Interviewer: How does a nanobody grip a site where an exposed strand edge, offering backbone hydrogen bonds, lies between helices that mix greasy and charged side chains? That is the problem on this TIGR01244 family phosphatase from Alphaproteobacteria.

The target is: MKIETVSHKYAVSGQIVPEDVRVIAQAGYKTIVCMRPDGEAADQPRFDDIARAASGFEVKAAYVPVSGSATRSQLMQFRDVCEHLPKPVLGYCNSGARATSIYRASR

The starting nanobody is: QVQLQESGGGLVQAGGSLRLSCAASGYTPFINRMGWYRQAPGKEREFVAAINFDGSTSYADSVKGRFTISRDNAKNTVYLQMNSLKPEDTAVYYCAARTIVYNHGDYWGQGTQVTVSS

Structure prediction before any mutation:
């Protein structure tokens, strides 16, 4: 797992596994946002499994699945996450590219 | 935490109409789907209608063409317009909400009784 900082309040990574959540919490992240739709790959962890692990460390988890470019509705949901949930936020998808793009589009 | 309050239930004659309302409060910016389920005595709770944050809707086959779900974004409220009601629509109607923030299941209201008499 590799975390890439985008701003003081937001970082991105590629796909994570439930076991990564301990390290993410220890690094000080308070919210995880999944931008990868469940079912993109056969070996992909489900969002619910990541979210359940996050709840064990009092880390919030939100699901904003994006295929390709984010829609207006998805941008609004992402902005609401960044505005109302605890910071800093870790966004993830398959590679981190969607997580980076939605953040930059939401500013 | 999302709280849901249903209203608009009651007794109506077959062929009549009712409009149910479900007002959401609390953590409402994260709601991505709201909908209605119903449960008649001795039966399992069944899906009736839902509306997503993007405005798309879905309906159970048994209510298509008779029921319409709609949303008032300013009031965080969804409505179920029920026309051409039949005795078999008699049930407790429950509002449900799903959020983008993980919560071990959907949020549910307490239910409102709809009774359709012949």
């Amino acid at each position: 797992m590799k975390i890439e900082t985008v701003s003081h309040k937001y970082a991105v990574s590629g796909q994570i596994v439930p076991e990564d959540v301990r390290v993410i919490a220890q690094a000080g992240y308070k919210t995880i946002v999944c931008m990868r739709p469940d079912g993109e790959a056969a070996d992909q962890p489900r969002f619910d499994d990541i979210a359940r692990a996050a709840s064990g460390f009092e880390v919030k988890a939100a699901y904003v699945p994006v295929s390709g470019s984010a829609t207006r509705s998805q941008l609004m949901q992402f902005r609401d996450v960044c505005e109302h949930l605890p910071k800093p936020v870790l966004g993830y998808c398959n590679s981190g590219a969607r997580a980076t793009s939605i953040y930059r589009a939401s500013r | 935490q999302v709280q849901l309050q249903e209203s608009g239930g009651g007794l109506v004659q077959a062929g009549g109409s009712l409009r149910l309302s479900c007002a959401a409060s609390g953590y409402t910016p994260f709601i991505n789907r709201m909908g209605w389920y119903r449960q008649a005595p001795g039966k399992e709770r069944e899906f009736v209608a839902a509306i997503n944050f993007d405005g798309s809707t879905s309906y159970a086959d048994s209510v298509k063409g008779r029921f319409t779900i709609s949303r008032d974004n300013a009031k965080n409220t969804v409505y179920l317009q029920m026309n051409s009601l039949k005795p078999e629509d008699t049930a407790v109607y429950y509002c449900a909400a799903r959020t983008i923030v993980y919560n071990h299941g959907d949020y549910w209201g307490q239910g409102t009784q709809v009774t359709v008499s012949s």

Designer: Numbering runs sequentially along each chain, without an antibody scheme. All structures and effects here come from computed predictions, and none is confirmed by experiment.

In the binder's CDR3, Ile100 and Tyr102 pair backbone to backbone with target Tyr63 and Ala61, while Val101 touches target Leu85. Phe30 in CDR1 rests against target Asp80, Val81, His84 and Leu85, and Phe53 in CDR2 against target Ser73 and Gln77. This design is the parent until a variant beats it.

Interviewer: What does p.Val101Trp do to the binder?

Designer: It is predicted to be very damaging. Valine touches target Leu85, but with tryptophan no reliable binding mode emerges. The indole is probably too bulky beside the paired strand.

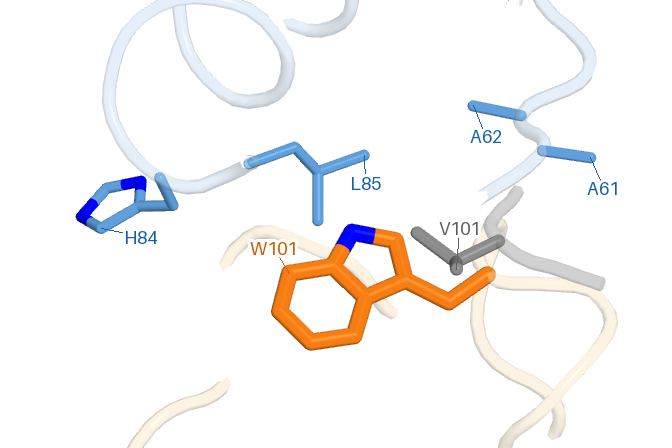
Close-up of p.Val101Trp near target Ala62 and Leu85, with the old side chain gray, the new one orange and target residues blue. Dashes in these pictures mark polar contacts in a single prediction; the description keeps to bonds found in a majority of the models.

Interviewer: And p.Ile100Leu with p.Val101Met?

Designer: They are expected to hurt badly. The parent's contacts with target Tyr63, Gln77 and Leu85 give way to an uncertain placement. Both substitutions remove beta-branching, which suits strands, but neither can be blamed individually.

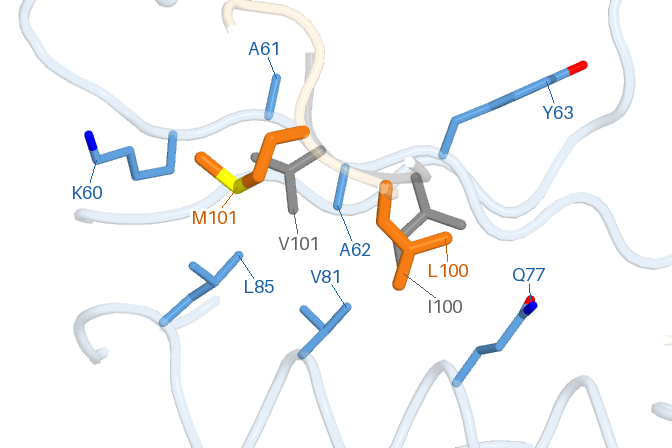
p.Ile100Leu and p.Val101Met near target Tyr63, Gln77 and Leu85.

Interviewer: What about p.Tyr102Gly with p.Asn103Pro?

Designer: This pair is predicted to improve binding and becomes the parent. Glycine gives up tyrosine's packing against target Phe47, Ala51, Arg52 and Ala61 but keeps the backbone bond to Ala61. Proline reaches Ala51 and Arg52, where asparagine had no lasting contact, and binder His104 gains a backbone hydrogen bond to target Asp48. A flexible residue followed by a rigid one may turn the loop toward that helix.

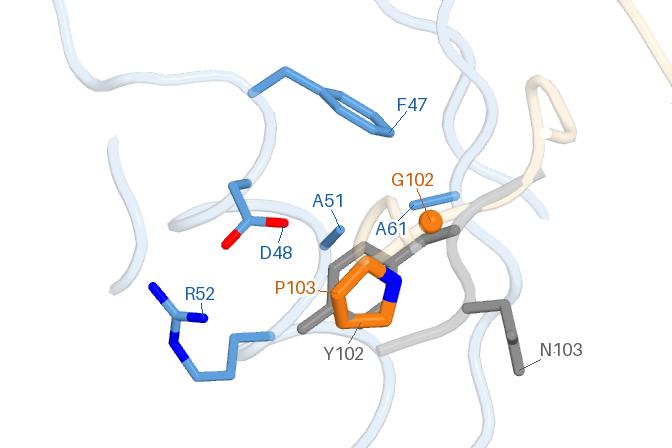
p.Tyr102Gly and p.Asn103Pro near target Phe47, Ala51, Arg52 and Ala61.

Interviewer: How does p.His104Phe fare?

Designer: It gives a far poorer predicted binder. Histidine lies against target Phe47 and Tyr63 and bonds to Asp48, whereas the variant cannot be placed reliably. Those aromatic neighbors ought to suit phenylalanine, so the contacts offer no explanation.

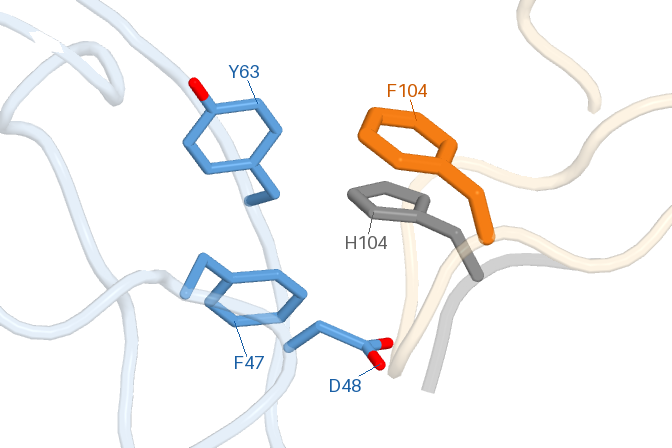
p.His104Phe laid onto the parent's pose, near target Phe47, Asp48 and Tyr63.

Interviewer: And p.Val101Leu?

Designer: That is predicted to be advantageous, and it is carried forward. In the parent, valine only grazes target Ala61, Ala62 and Leu85. Leucine settles against Ala62, and binder Asn32 gains a hydrogen bond to target Gln77. A little extra hydrophobic reach seems to fill the space better.

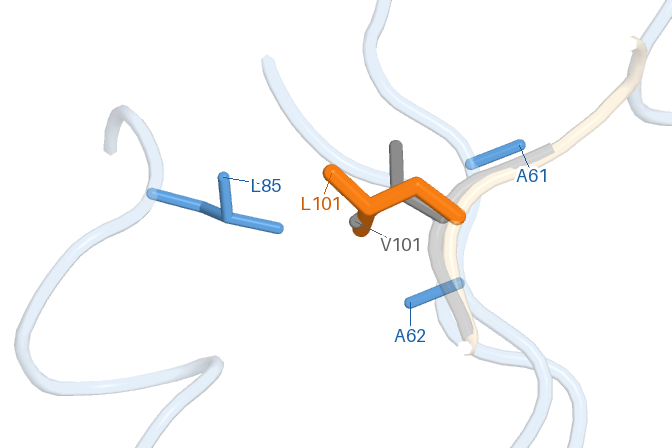
p.Val101Leu near target Ala61, Ala62 and Leu85.

Interviewer: What happens with p.Tyr27Ser and p.Leu101Ile?

Designer: They are predicted to impair binding severely. Serine loses tyrosine's hydrogen bond to target Lys60, presumably being too short. Isoleucine touches target Leu85 instead of Ala62, and binder Asn32 loses its bond to Gln77. Either substitution could be responsible.

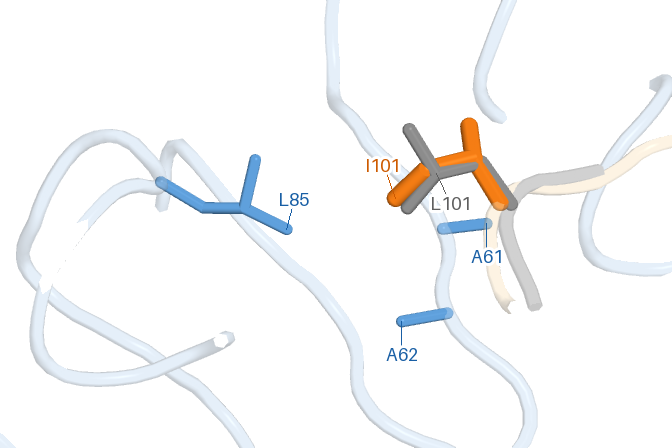
p.Leu101Ile near target Ala61, Ala62 and Leu85.

Interviewer: And p.Phe53Trp with p.Ile100Leu?

Designer: The result is a much poorer predicted binder. Tryptophan meets target Ser73, Met76 and Gln77 just as phenylalanine does, and leucine keeps isoleucine's contacts with Tyr63 and Gln77. Binder Asn32 does lose its bond to Gln77, perhaps because both new side chains border that residue, but this hardly explains so large a drop.

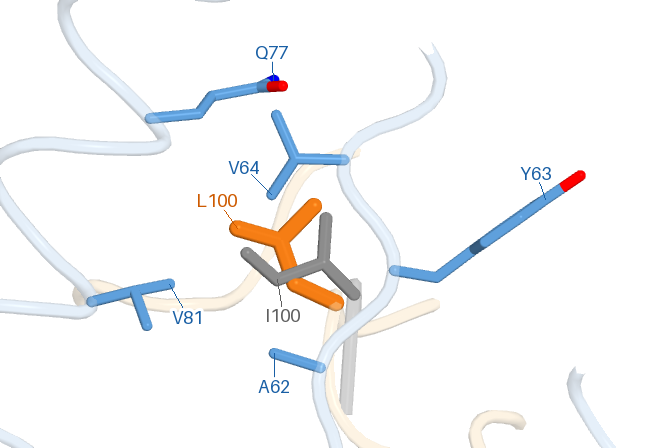
p.Ile100Leu near target Tyr63, Val64, Gln77 and Val81.

Interviewer: What does p.His104Phe do now that the parent has Leu101?

Designer: It is again expected to hurt greatly. His104 has no persistent target contact in this parent, yet replacing it leaves the complex uncertain. The contacts do not say why.

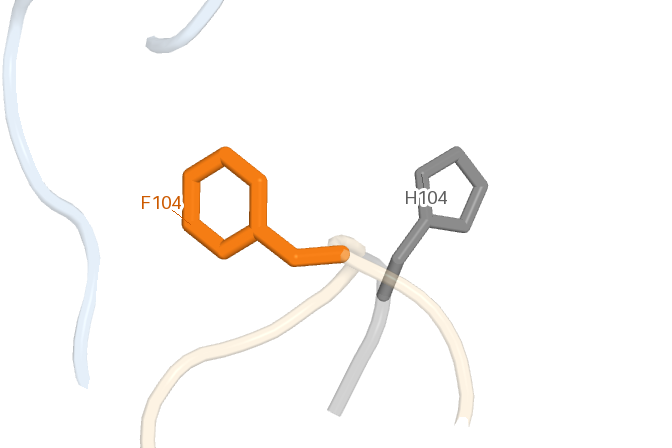
p.His104Phe, with no target residue close enough to be drawn.

Interviewer: How about p.Asn32Leu with p.Gly102Val?

Designer: Together they are predicted to be highly damaging. Leucine touches target Gln77 but cannot hydrogen-bond with its side chain. Valine keeps the Ala61 backbone bond and adds contact with target Phe47 and Ala51. The binder shifts: its Pro29 leaves target Asp80 and His84, while its Phe30 trades Val81 for Met76, Gln77 and a backbone bond to Asp80. The new contacts apparently fail to make up for the old.

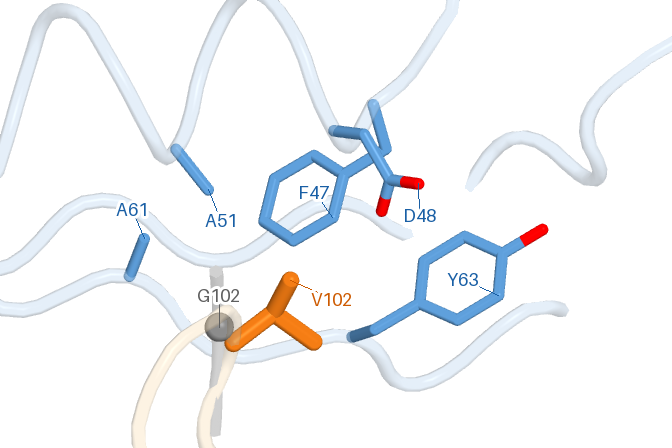
p.Gly102Val near target Phe47, Ala51 and Ala61.

Interviewer: And p.Pro29Phe with p.Leu101Ala?

Designer: Predicted binding is greatly impaired. The parent's proline rests on target Asp80 and His84 and its leucine on Ala62, but the variant has no dependable placement. A looser CDR1 or a gap at position 101 could contribute.

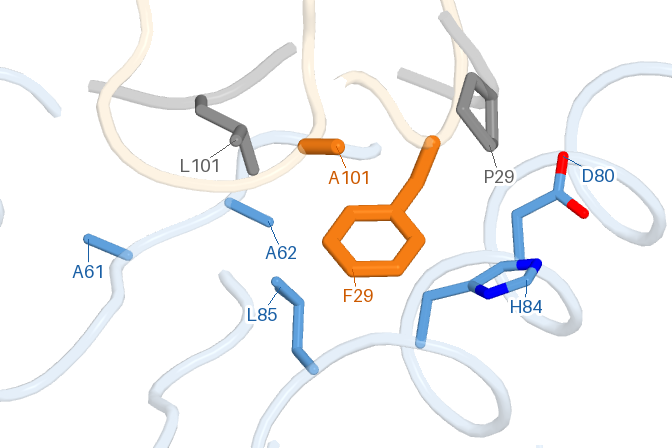
p.Pro29Phe and p.Leu101Ala laid onto the parent's pose, near target Ala62, Asp80 and His84.

Interviewer: What about p.Pro29His?

Designer: It is expected to hurt. Histidine keeps proline's packing against target Asp80 and His84 and even hydrogen-bonds to both, but binder Asn32 loses its bond to Gln77. Proline's stiffness may matter more than added polar contacts.

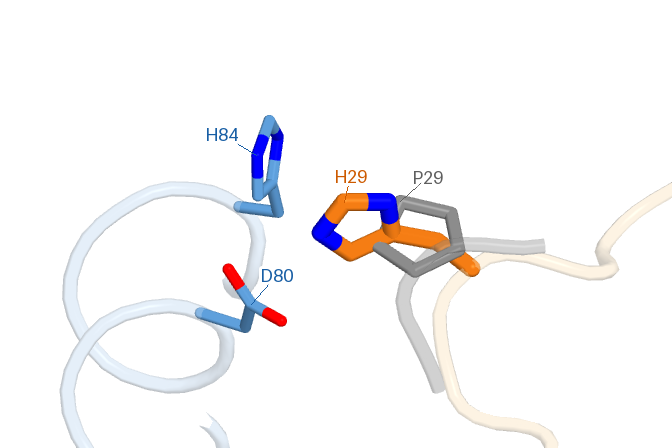
p.Pro29His near target Asp80 and His84.

Interviewer: And p.Pro29Gly with p.Leu101His?

Designer: That variant is a far poorer predicted binder, with no credible complex to replace the parent's contacts at target Asp80, His84 and Ala62. Glycine may slacken CDR1, and histidine brings polarity to a largely hydrophobic spot.

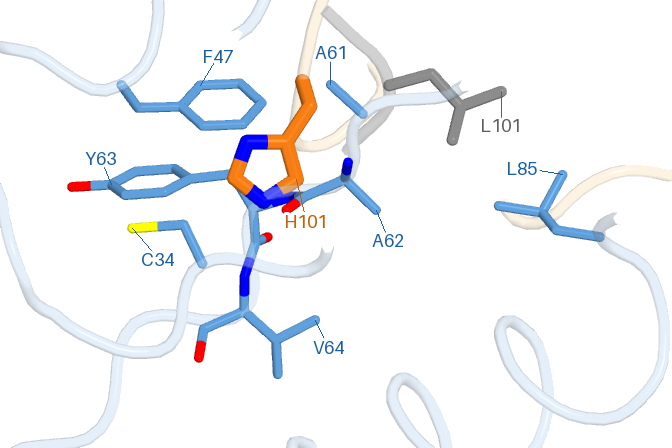
p.Leu101His laid onto the parent's pose, near target Ala62, Val64 and Leu85.

Interviewer: How do p.Ile100Val and p.Gly102Glu fare?

Designer: They are predicted to be very damaging. These positions pair with target Tyr63 and Ala61, and the docking becomes unreliable. Valine offers less surface to Gln77, while glutamate may force a charge against Phe47 and Ala51.

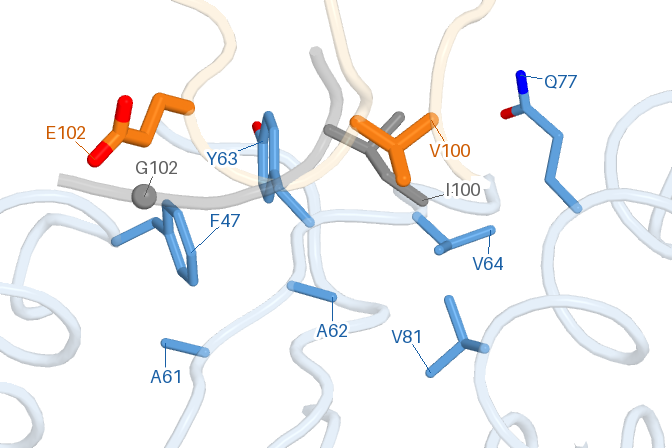
p.Ile100Val and p.Gly102Glu near target Phe47, Ala61, Tyr63 and Gln77.

Interviewer: What of p.Asn32Asp with p.Gly102Asn?

Designer: Both together are expected to hurt severely. The parent bonds to target Gln77 and Ala61 from these positions, but the variant's placement is uncertain. Aspartate lacks asparagine's side-chain hydrogen donor, and a side chain at 102 may hinder the turn.

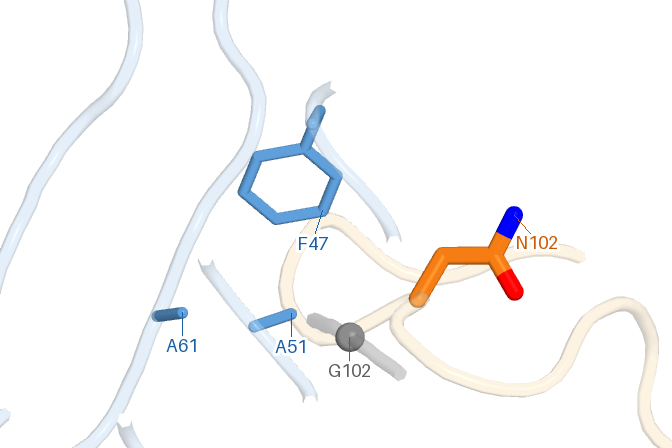
p.Gly102Asn near target Phe47, Ala51 and Ala61.

Interviewer: And p.Phe53His with p.Gly102Val?

Designer: They are predicted to impair binding greatly, and no trustworthy arrangement appears. Histidine is more polar than the ring that covers target Ser73, Met76 and Gln77, and valine may strain the loop beside Ala61. Their effects cannot be separated.

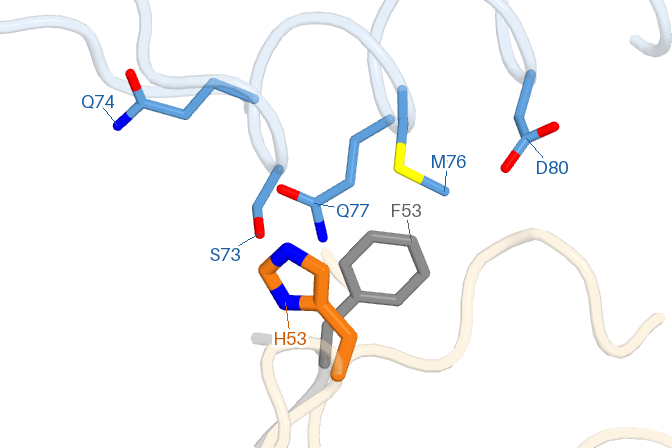
p.Phe53His laid onto the parent's pose, near target Ser73, Met76 and Gln77.

Interviewer: What does p.Tyr27Trp do?

Designer: It is predicted to be strongly damaging. Tyrosine hydrogen-bonds to target Lys60, and with tryptophan the binding mode is unresolved. The missing hydroxyl or the extra bulk may be the cause.

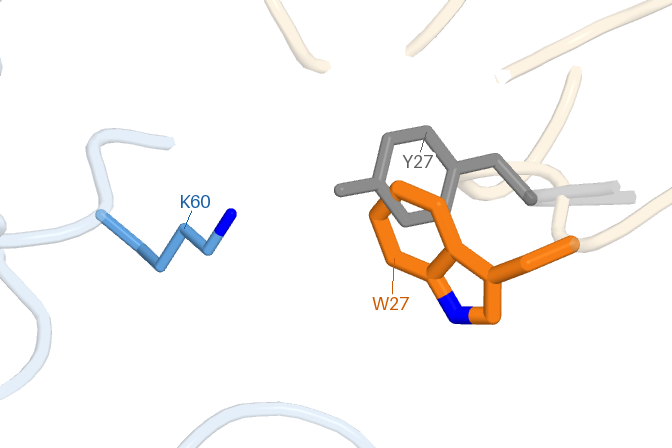
p.Tyr27Trp laid onto the parent's pose, near target Lys60.

Interviewer: And p.His104Phe with p.Gly105Lys?

Designer: This pair is expected to help and becomes the parent. Where histidine had no lasting contact, phenylalanine nestles against target Phe47, Asp48 and Tyr63, with a backbone hydrogen bond to Asp48. Binder Pro29 loses contact with target Asp80. Since p.His104Phe alone is predicted to hurt this same parent, Lys105 makes the difference, although neither it nor the glycine holds the target. It may restrict the loop so that the ring can seat.

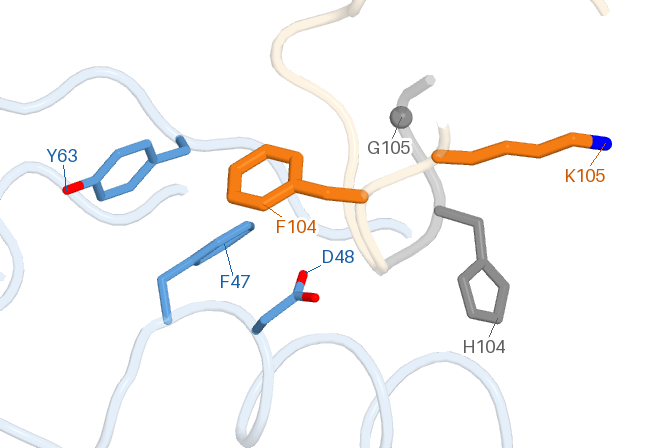
p.His104Phe and p.Gly105Lys near target Phe47, Asp48 and Tyr63.

Interviewer: Which design is best overall?

Designer: That one, carrying p.Val101Leu, p.Tyr102Gly, p.Asn103Pro, p.His104Phe and p.Gly105Lys. It is a far better predicted binder than the start, with a confidently modelled interface.

Its sequence is: QVQLQESGGGLVQAGGSLRLSCAASGYTPFINRMGWYRQAPGKEREFVAAINFDGSTSYADSVKGRFTISRDNAKNTVYLQMNSLKPEDTAVYYCAARTILGPFKDYWGQGTQVTVSS

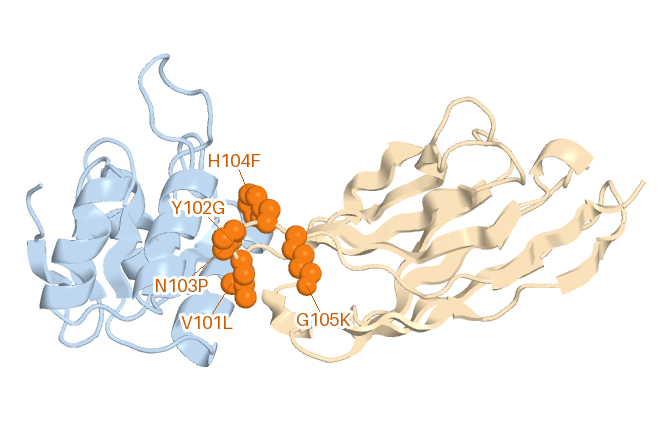
The whole final complex, with the target pale blue, the binder pale orange and side chains that differ from the start as orange spheres.

Interviewer: So what does this target want from a binder?

Designer: The predictions favor a CDR3 that pairs with target Tyr63 and Ala61 through Ile100 and Gly102, with a medium hydrophobic side chain, Leu101, against Ala62. Beyond that, they favor Pro103 against target Ala51, Arg52 and Ser55, then Phe104 against Phe47 and Tyr63, provided Lys105 accompanies it.

On the other helix, the binder's Pro29 meets His84, its Phe30 covers Asp80, Val81, His84 and Leu85, its Phe53 covers Ser73, Met76 and Gln77, and its Asn32 amide bonds to Gln77. Binder Tyr27 is also best retained.

The predictions argue against tryptophan at 27 or 101, histidine at 29, and phenylalanine at 104 on its own. Replacing Ile100, Gly102, Asn32 or Phe53 also looks unfavorable, though that evidence comes only from paired substitutions. Extra contacts are worth little here if the rest of the interface is disturbed to make them.